# Antibody Fv variants against TerB

The target was tellurite resistance protein TerB.

Target sequence: MKTDETQWSKEELKIYILMLCAKADSVEVEEEIELIKTKTTAETFEKMSLEFKRDNEDESIEKIEEALEWHQYSELELCQLKNEIHQIFAVDRKIPMSESNLGRILENIIY

Starting Fv, numbered sequentially along each chain: VH: QVQLVQSGAEVKKPGASVKVSCKASGYTSTPRNINWMRQAPGQGLEWMGWIRLYENETKYADKFQGRVTFTLDTSISTAYMELSRLRSDDTAVYYCARASIEMGYALVYWGQGTLVTVSS VL: DVVMTQSPLSLPVTLGQPASISCRSSQSLVHSSGNTLLHWYLQKPGQSPQLLIYKVSNRFSGVPDRFSGSGSGTDFTLKISRVEAEDVGVYYCMQTLQTPYTFGQGTKLEIK

Backbone model:
């Protein structure tokens, strides 16, 4: 019975992380958003978008940290998640993920 | 699953400092969103502040601002609370607890408490 | 600061009978997300506090269903449908809407 904003599925967590990544790459958010939409349903996208817009950055990071603790990710699943994060940075990259302040923070959390 | 284990009881003189540790045990989870409370003998609970993992952001209740410092040592999964310039009315049991943002920052996991006695 | 006021402060109850504890906040505890950030704890004799109810009405894992929470805005109630011996202790409400986080004064539940 997980229907509130604070208990995410793995898909919801992924979509939320990708939205945070798109915000960090501020050049053309529309391209990143369209890529994110291809990865989920319209219903899930809308739900996560509404939650993301209400959160500030430290709330977003804390929610991601807590959700990663709930889910027991395998090494393969973490690798797949990292690859999807890289895809977002690649869409309209002005700086490498490793040089992005948010990218470095996300790598520390996911590791 | 997370258990918080605090350091042992301390007896201090007025003017001294005390540092209480709070170690997350079990699966070496990183301490995050650690809140500190105290409870004077026969009294209710009093929130002292929190420390968050992200950039070690801290918030202190105004009453303790300038006398309390929270720190994290992630390498040993331990949070610390240091209270300086102790007074007799600082005698209390001090608790650490981990909040959950999913549960609206409710304090989900509590340490066992650390009695600090301040007496001449 | 948000002031949390509990009543009664002392609550003697006969085993098997219901109990009700009131908590009132000096301002609304409704967050912009729609969540209401009011929680209930029990501190049994000689123990640390333990979470019973979070966000008004959600029972924490392992909490018996005889415990229920209700309320809105500024007025909240914790109910125990049938008091058992292990329910003895001090009950606290707590708000986490804004810092400083604040607790009620506590309600000491005792068996008559």
């Amino acid at each position: 019975m997980k229907t509130d904003e604070t208990q995410w599925s793995k898909e919801e967590l992924k979509i939320y992380i990708l939205m945070l990544c798109a915000k960090a790459d501020s050049v053309e958010v529309e391209e990143e958003i369209e890529l994110i939409k291809t990865k989920t349903t319209a219903e899930t996208f809308e739900k996560m978008s509404l939650e993301f817009k209400r959160d500030n950055e430290d709330e977003s990071i804390e929610k991601i940290e807590e959700a990663l603790e709930w889910h027991q990710y395998s090494e393969l699943e973490l690798c797949q998640l990292k690859n999807e994060i890289h895809q977002i940075f690649a869409v309209d990259r002005k700086i490498p993920m490793s040089e992005s302040n948010l990218g470095r923070i996300l790598e520390n959390i996911i590791y | 699953q997370v258990q918080l284990v605090q350091s042992g009881a301390e007896v201090k003189k007025p003017g001294a400092s005390v540092k209480v540790s709070c170690k997350a045990s079990g699966y070496t989870s990183t301490p995050r969103n650690i809140n500190w409370m105290r409870q004077a003998p026969g009294q209710g609970l009093e929130w002292m502040g929190w420390i968050r993992l992200y950039e070690n952001e801290t918030k202190y209740a105004d009453k303790f601002q300038g006398r309390v410092t929270f720190t994290l040592d992630t390498s040993i999964s331990t949070a610390y609370m240091e209270l300086s310039r102790l007074r007799s009315d600082d005698t209390a049991v001090y608790y650490c607890a981990r909040a959950s943002i999913e549960m609206g920052y409710a304090l989900v996991y509590w340490g066992q408490g650390t009695l600090v006695t301040v007496s001449s | 600061d948000v002031v949390m006021t509990q009543s009664p402060l002392s609550l003697p109850v006969t085993l098997g009978q219901p109990a009700s504890i009131s908590c009132r906040s000096s301002q609304s505890l409704v967050h912009s997300s729609g969540n209401t950030l009011l929680h209930w704890y029990l501190q049994k004799p000689g123990q640390s506090p333990q979470l019973l109810i979070y966000k008004v009405s959600n029972r924490f894992s392992g909490v018996p269903d005889r415990f229920s929470g209700s309320g809105s805005g500024t007025d909240f109630t914790l109910k125990i449908s049938r008091v058992e011996a292990e329910d003895v202790g001090v009950y606290y409400c707590m708000q986490t809407l804004q810092t400083p986080y604040t607790f009620g004064q506590g309600t000491k539940l005792e068996i008559k």

All structures and binding effects here were predicted by computation, and none was measured.

1. Heavy N33Y replaced a CDR-H1 asparagine that hydrogen-bonded to target Glu62. The variant came out far behind the starting design in the prediction. It had no reliable pose, but the bulky ring probably could not reproduce the short amide's bond.

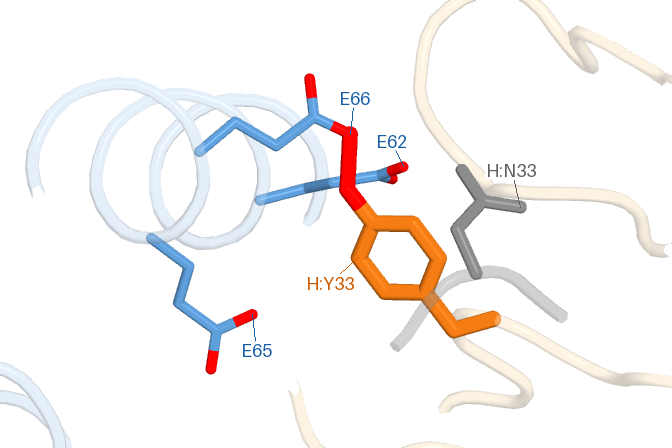
Heavy N33Y is shown with the old side chain gray, the new one orange, and target Glu62, Glu65 and Glu66 blue. In every panel, a dashed line is a polar contact in that particular model; some don't hold up in repeat predictions, and the text doesn't count them.

2. Heavy R32I changed the CDR-H1 arginine that lay against target Glu65 and formed a salt bridge with Glu69. Predicted binding was much weaker. No dependable pose emerged, though losing a positive charge beside this acidic helix was a likely cause.

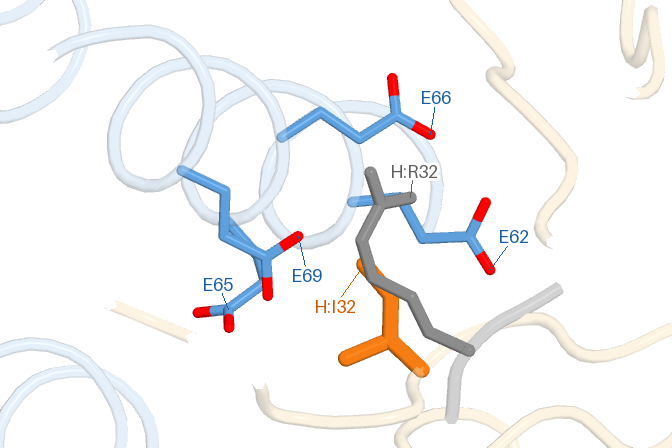
Heavy R32I is shown with target Glu62, Glu65, Glu66 and Glu69.

3. Heavy L53Y enlarged a CDR-H2 leucine that only grazed target Glu65. This variant scored below the starting design. Its placement was uncertain, so the contacts offered no explanation.

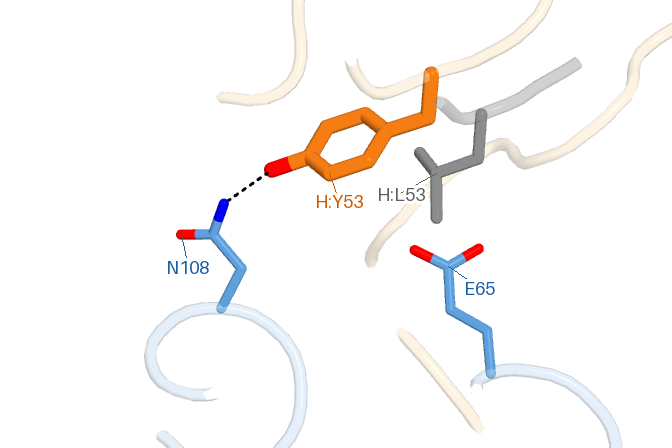
Heavy L53Y appears with target Glu65 and Asn108.

4. Heavy E55G removed a CDR-H2 side chain that had no lasting contact with the target. The variant was predicted to bind more tightly and became the best design so far. Heavy Gly55 brushed target Asp58, and the pose shifted. Heavy Tyr54 gained packing against target Glu62 and Glu65 and a hydrogen bond to Glu65, while losing its bond to target Glu57 and its contact with Ile105. Heavy Arg52 lost its salt bridge to target Glu62. Less negative charge near an acidic surface, or a more flexible loop, may have accounted for the gain.

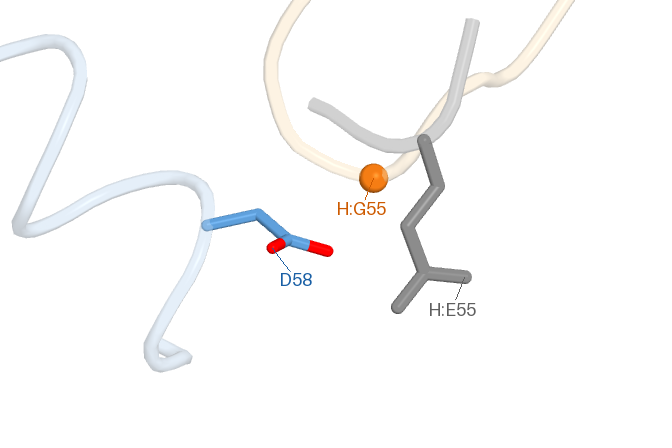
Heavy E55G is shown with target Asp58, the old binder laid onto the new pose.

5. With E55G carried forward, heavy Y27N replaced a CDR-H1 tyrosine in marginal contact with target Glu69. The prediction was essentially unchanged. Heavy Asn27 made no persistent contact, and heavy Arg32 added packing against target Glu62. The ring had apparently contributed little.

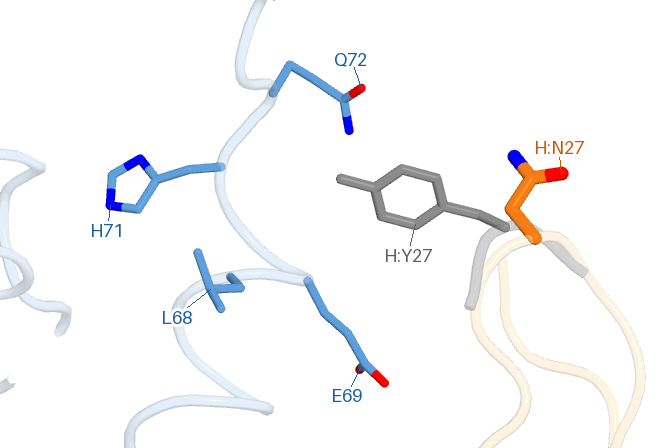
Heavy Y27N appears with target Leu68, Glu69, His71 and Gln72.

6. Heavy I101E altered the CDR-H3 isoleucine that rested against target Glu59, Glu62 and Lys63 and hydrogen-bonded through its backbone to Glu66. The variant scored far below the best design so far and could not be placed with confidence. The replacement probably sacrificed a close nonpolar fit, and it may have added repulsion from the surrounding glutamates.

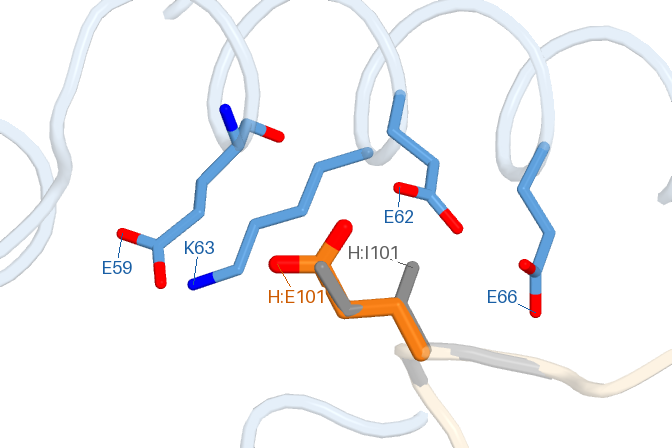
Heavy I101E is laid onto the earlier design's pose, with target Glu59, Glu62, Lys63 and Glu66.

7. Heavy S100K lengthened a CDR-H3 serine that hydrogen-bonded to target Glu66. The variant was predicted to bind far worse, and its pose was unresolved. Although lysine complemented the target's charge, the site seemed to need a small hydrogen-bonding side chain.

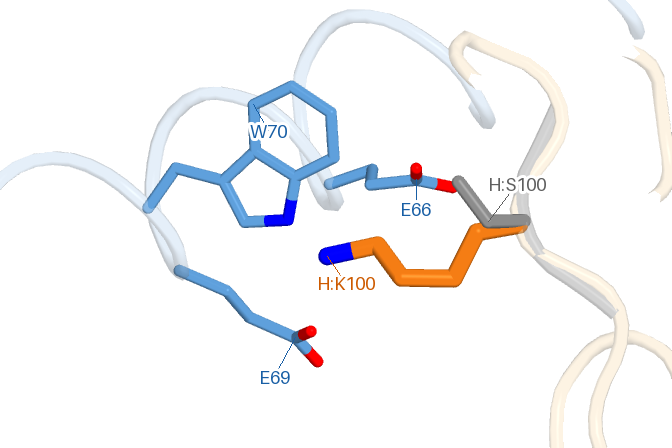
Heavy S100K is laid onto the earlier design's pose, with target Glu66, Glu69 and Trp70.

8. Heavy E102V replaced a CDR-H3 glutamate that touched target Thr6 and Trp70 and made a backbone hydrogen bond to Glu66, whose negative charge lay close to its own. The variant scored level with the best design so far and was not kept. Valine sat against target Glu66 and Trp70 without the backbone bond, a loss that may have offset the relief from repulsion.

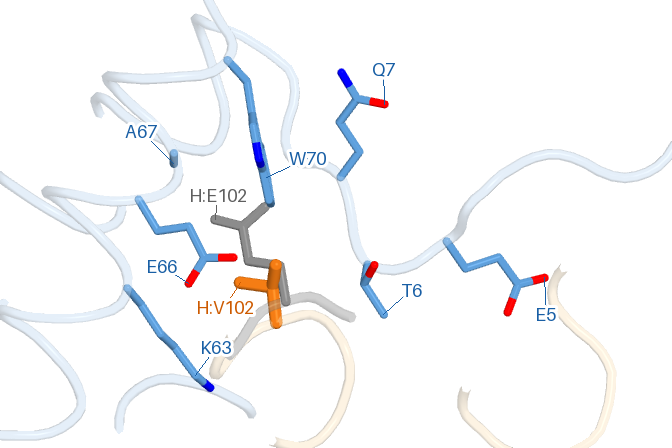
Heavy E102V is shown with target residues including Thr6, Glu66 and Trp70.

9. Heavy S100L returned to the serine bonded to target Glu66. This replacement came out behind in the prediction. In a shifted pose, leucine contacted target Glu66 and Trp70, heavy Arg52 regained its salt bridge to target Glu62, and heavy Arg32 lost its packing against target Glu66. As with lysine, a larger side chain appeared to be a poor exchange for the small hydroxyl and its bond.

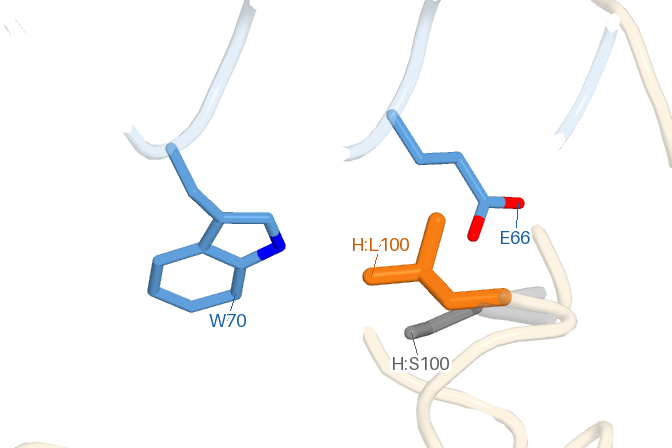
Heavy S100L appears with target Glu66 and Trp70.

10. Heavy Y54H changed the CDR-H2 tyrosine that covered target Asp58, Ile61, Glu62 and Glu65 and hydrogen-bonded to Glu65. The variant was predicted to bind more weakly. Histidine kept the bond but lay against only target Ile61 and Glu65, suggesting that the larger ring's coverage mattered.

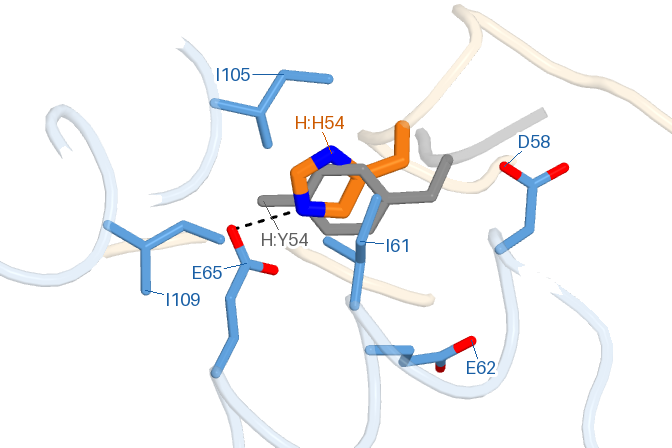
Heavy Y54H is shown with target residues including Asp58, Ile61, Glu62 and Glu65.

11. Heavy I101L substituted an isomer for the isoleucine lying against target Glu59, Glu62 and Lys63. The prediction put it far behind the best design so far. Leucine retained those contacts and the backbone bond to target Glu66, but the pose moved, heavy Glu102 changed partners, and heavy Met103 lost contact with target Trp70. Leucine's own contacts did not explain so large a drop; isoleucine's branching near the backbone may have helped position the loop.

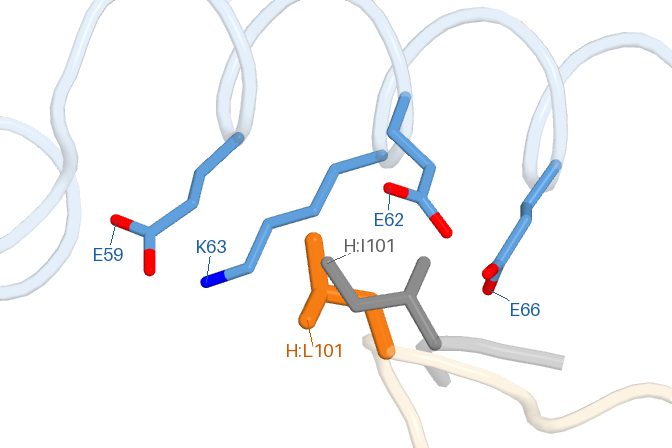
Heavy I101L appears with target Glu59, Glu62, Lys63 and Glu66.

12. Heavy Y105F removed the hydroxyl from a CDR-H3 tyrosine that skimmed target Glu59 and Glu62. Predicted binding stayed about the same, and tyrosine was retained. Phenylalanine had no consistent contact, while heavy Arg52 recovered its salt bridge to target Glu62. The hydroxyl seemed dispensable.

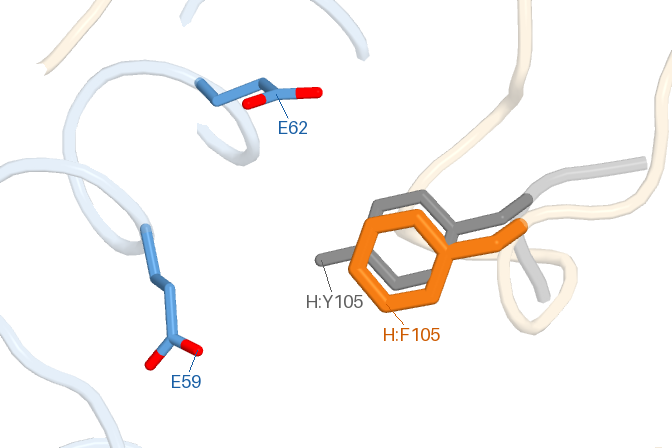
Heavy Y105F is shown with target Glu59 and Glu62.

13. Heavy P31V replaced a CDR-H1 proline with no stable target contact. The variant came out roughly even in the prediction and was set aside. Valine did not engage the target either, which probably explained the tolerance, although heavy Arg32 and Glu102 adjusted their contacts.

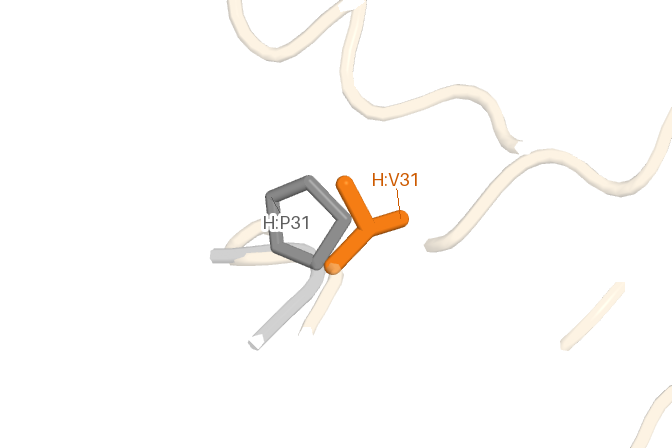
Heavy P31V is shown with no target residue close enough to draw.

14. Heavy R32P removed the arginine that now lay along target Glu65 and Glu66 and formed salt bridges with Glu65 and Glu69. The variant was predicted to bind much more weakly and yielded no trustworthy pose. As with isoleucine here, lost charge pairing was the likely cause, and proline may also have distorted the loop.

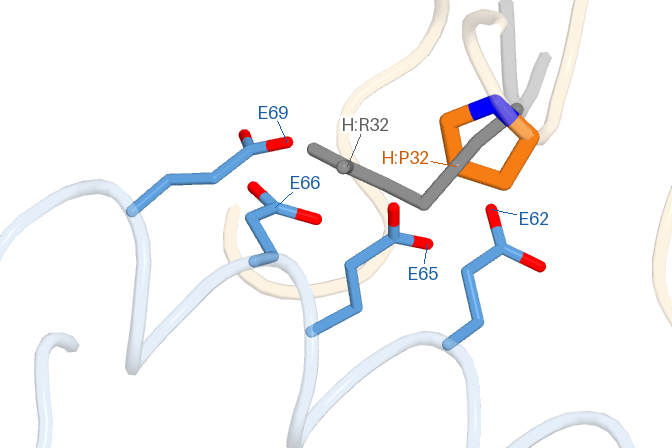
Heavy R32P appears with target Glu62, Glu65, Glu66 and Glu69.

15. Heavy E102L replaced the glutamate that contacted target Thr6 and Trp70 and bonded through its backbone to the like-charged Glu66. The variant came out ahead in the prediction and became the best design so far. Leucine kept the backbone bond and nestled against target Trp8, Lys63, Glu66, Ala67 and Trp70. Heavy Arg32 gained contact with target Glu62, while heavy Thr28 lost a hydrogen bond to target Glu69. Valine had also removed the charge, so leucine's advantage probably came from its longer nonpolar reach and the preserved bond.

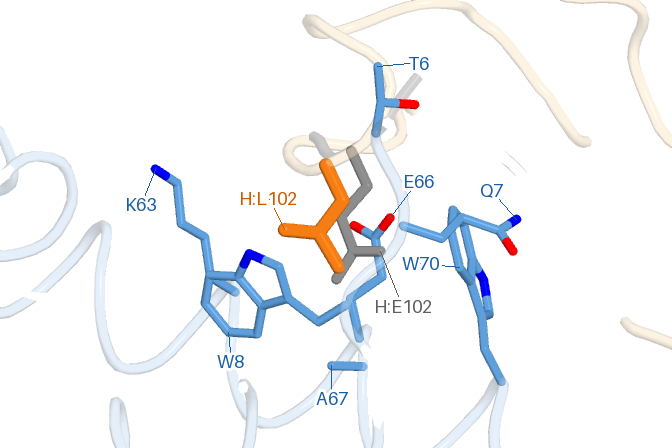
Heavy E102L is shown with target residues including Trp8, Lys63, Glu66, Ala67 and Trp70.

16. On the heavy E55G/E102L background, heavy I101P replaced the isoleucine that still contacted target Glu59, Glu62 and Lys63 and bonded to Glu66. It scored far below the best design so far. Proline, which lacks a backbone NH, lost the bond and touched only target Glu62 and Lys63. The pose shifted, and heavy Arg32 and Met103 lost packing, again suggesting that isoleucine's shape helped seat the loop.

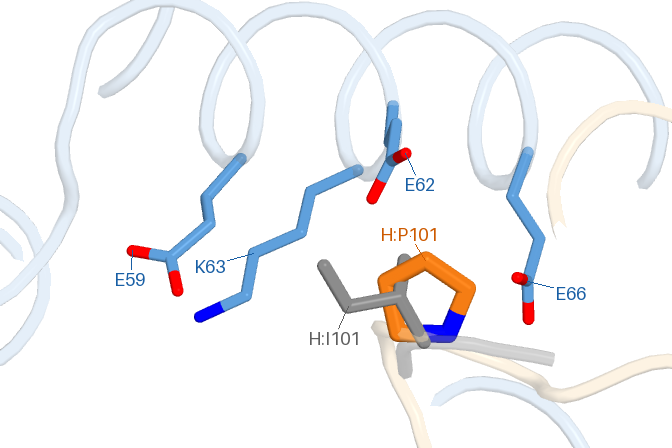
Heavy I101P appears with target Glu59, Glu62, Lys63 and Glu66.

17. Light Y54R changed a framework tyrosine that leaned against target Asp4 and hydrogen-bonded to it. The variant was predicted to bind worse. The Fv adopted a different pose, with the arginine only glancing against target Glu107, Asn108 and Tyr111. The tyrosine may have helped hold the earlier orientation.

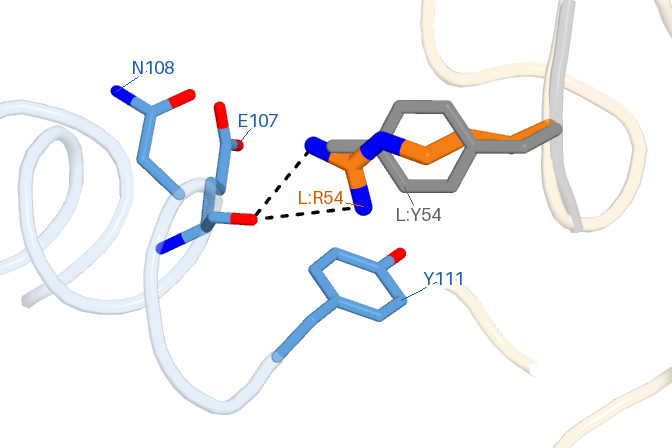
Light Y54R is shown with target Glu107, Asn108 and Tyr111, the old binder laid onto the new pose.

The best design overall carried heavy E55G/E102L. It was predicted to bind far better than the starting design, with moderate confidence in its modelled interface.

Final Fv: VH: QVQLVQSGAEVKKPGASVKVSCKASGYTSTPRNINWMRQAPGQGLEWMGWIRLYGNETKYADKFQGRVTFTLDTSISTAYMELSRLRSDDTAVYYCARASILMGYALVYWGQGTLVTVSS VL: DVVMTQSPLSLPVTLGQPASISCRSSQSLVHSSGNTLLHWYLQKPGQSPQLLIYKVSNRFSGVPDRFSGSGSGTDFTLKISRVEAEDVGVYYCMQTLQTPYTFGQGTKLEIK

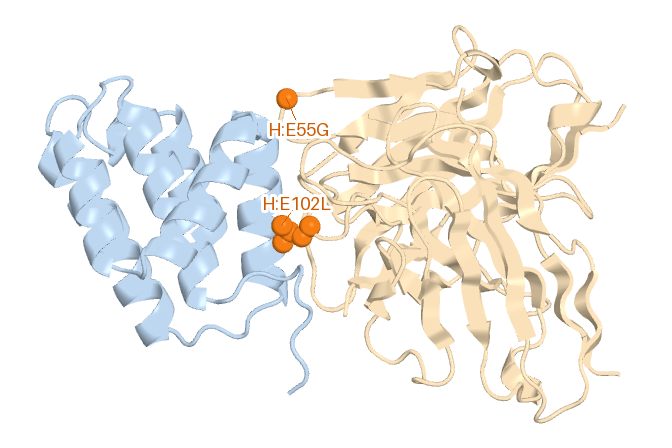
The whole final complex is shown with the target pale blue, the binder pale orange, and side chains that differ from the start as orange spheres.

Against TerB, the predictions favored a binder that met the acidic helical surface from Asp58 to Trp70 with well-placed positive charges and closely fitting side chains. In the final model, heavy Arg32 paired with target Glu65 and Glu69, heavy Arg52 with target Glu62, and heavy Arg98 with target Glu69, though only heavy Arg32 was varied. In CDR-H3, the preference was for a small hydrogen-bonding serine at heavy 100, isoleucine specifically at 101, and a leucine at 102 that reached target Trp8 and Trp70, each also bonding to target Glu66. Tyrosine was favored at heavy 54 for broad contact with the helix and at light 54 for contact with target Asp4, and glycine was preferred to glutamate at heavy 55. Heavy 27, 31 and 105 tolerated the replacements tried. The predictions argued against removing heavy Arg32, reshaping heavy Ile101, placing tyrosine at heavy 33 or 53, or enlarging heavy Ser100, even with a charge complementary to the target.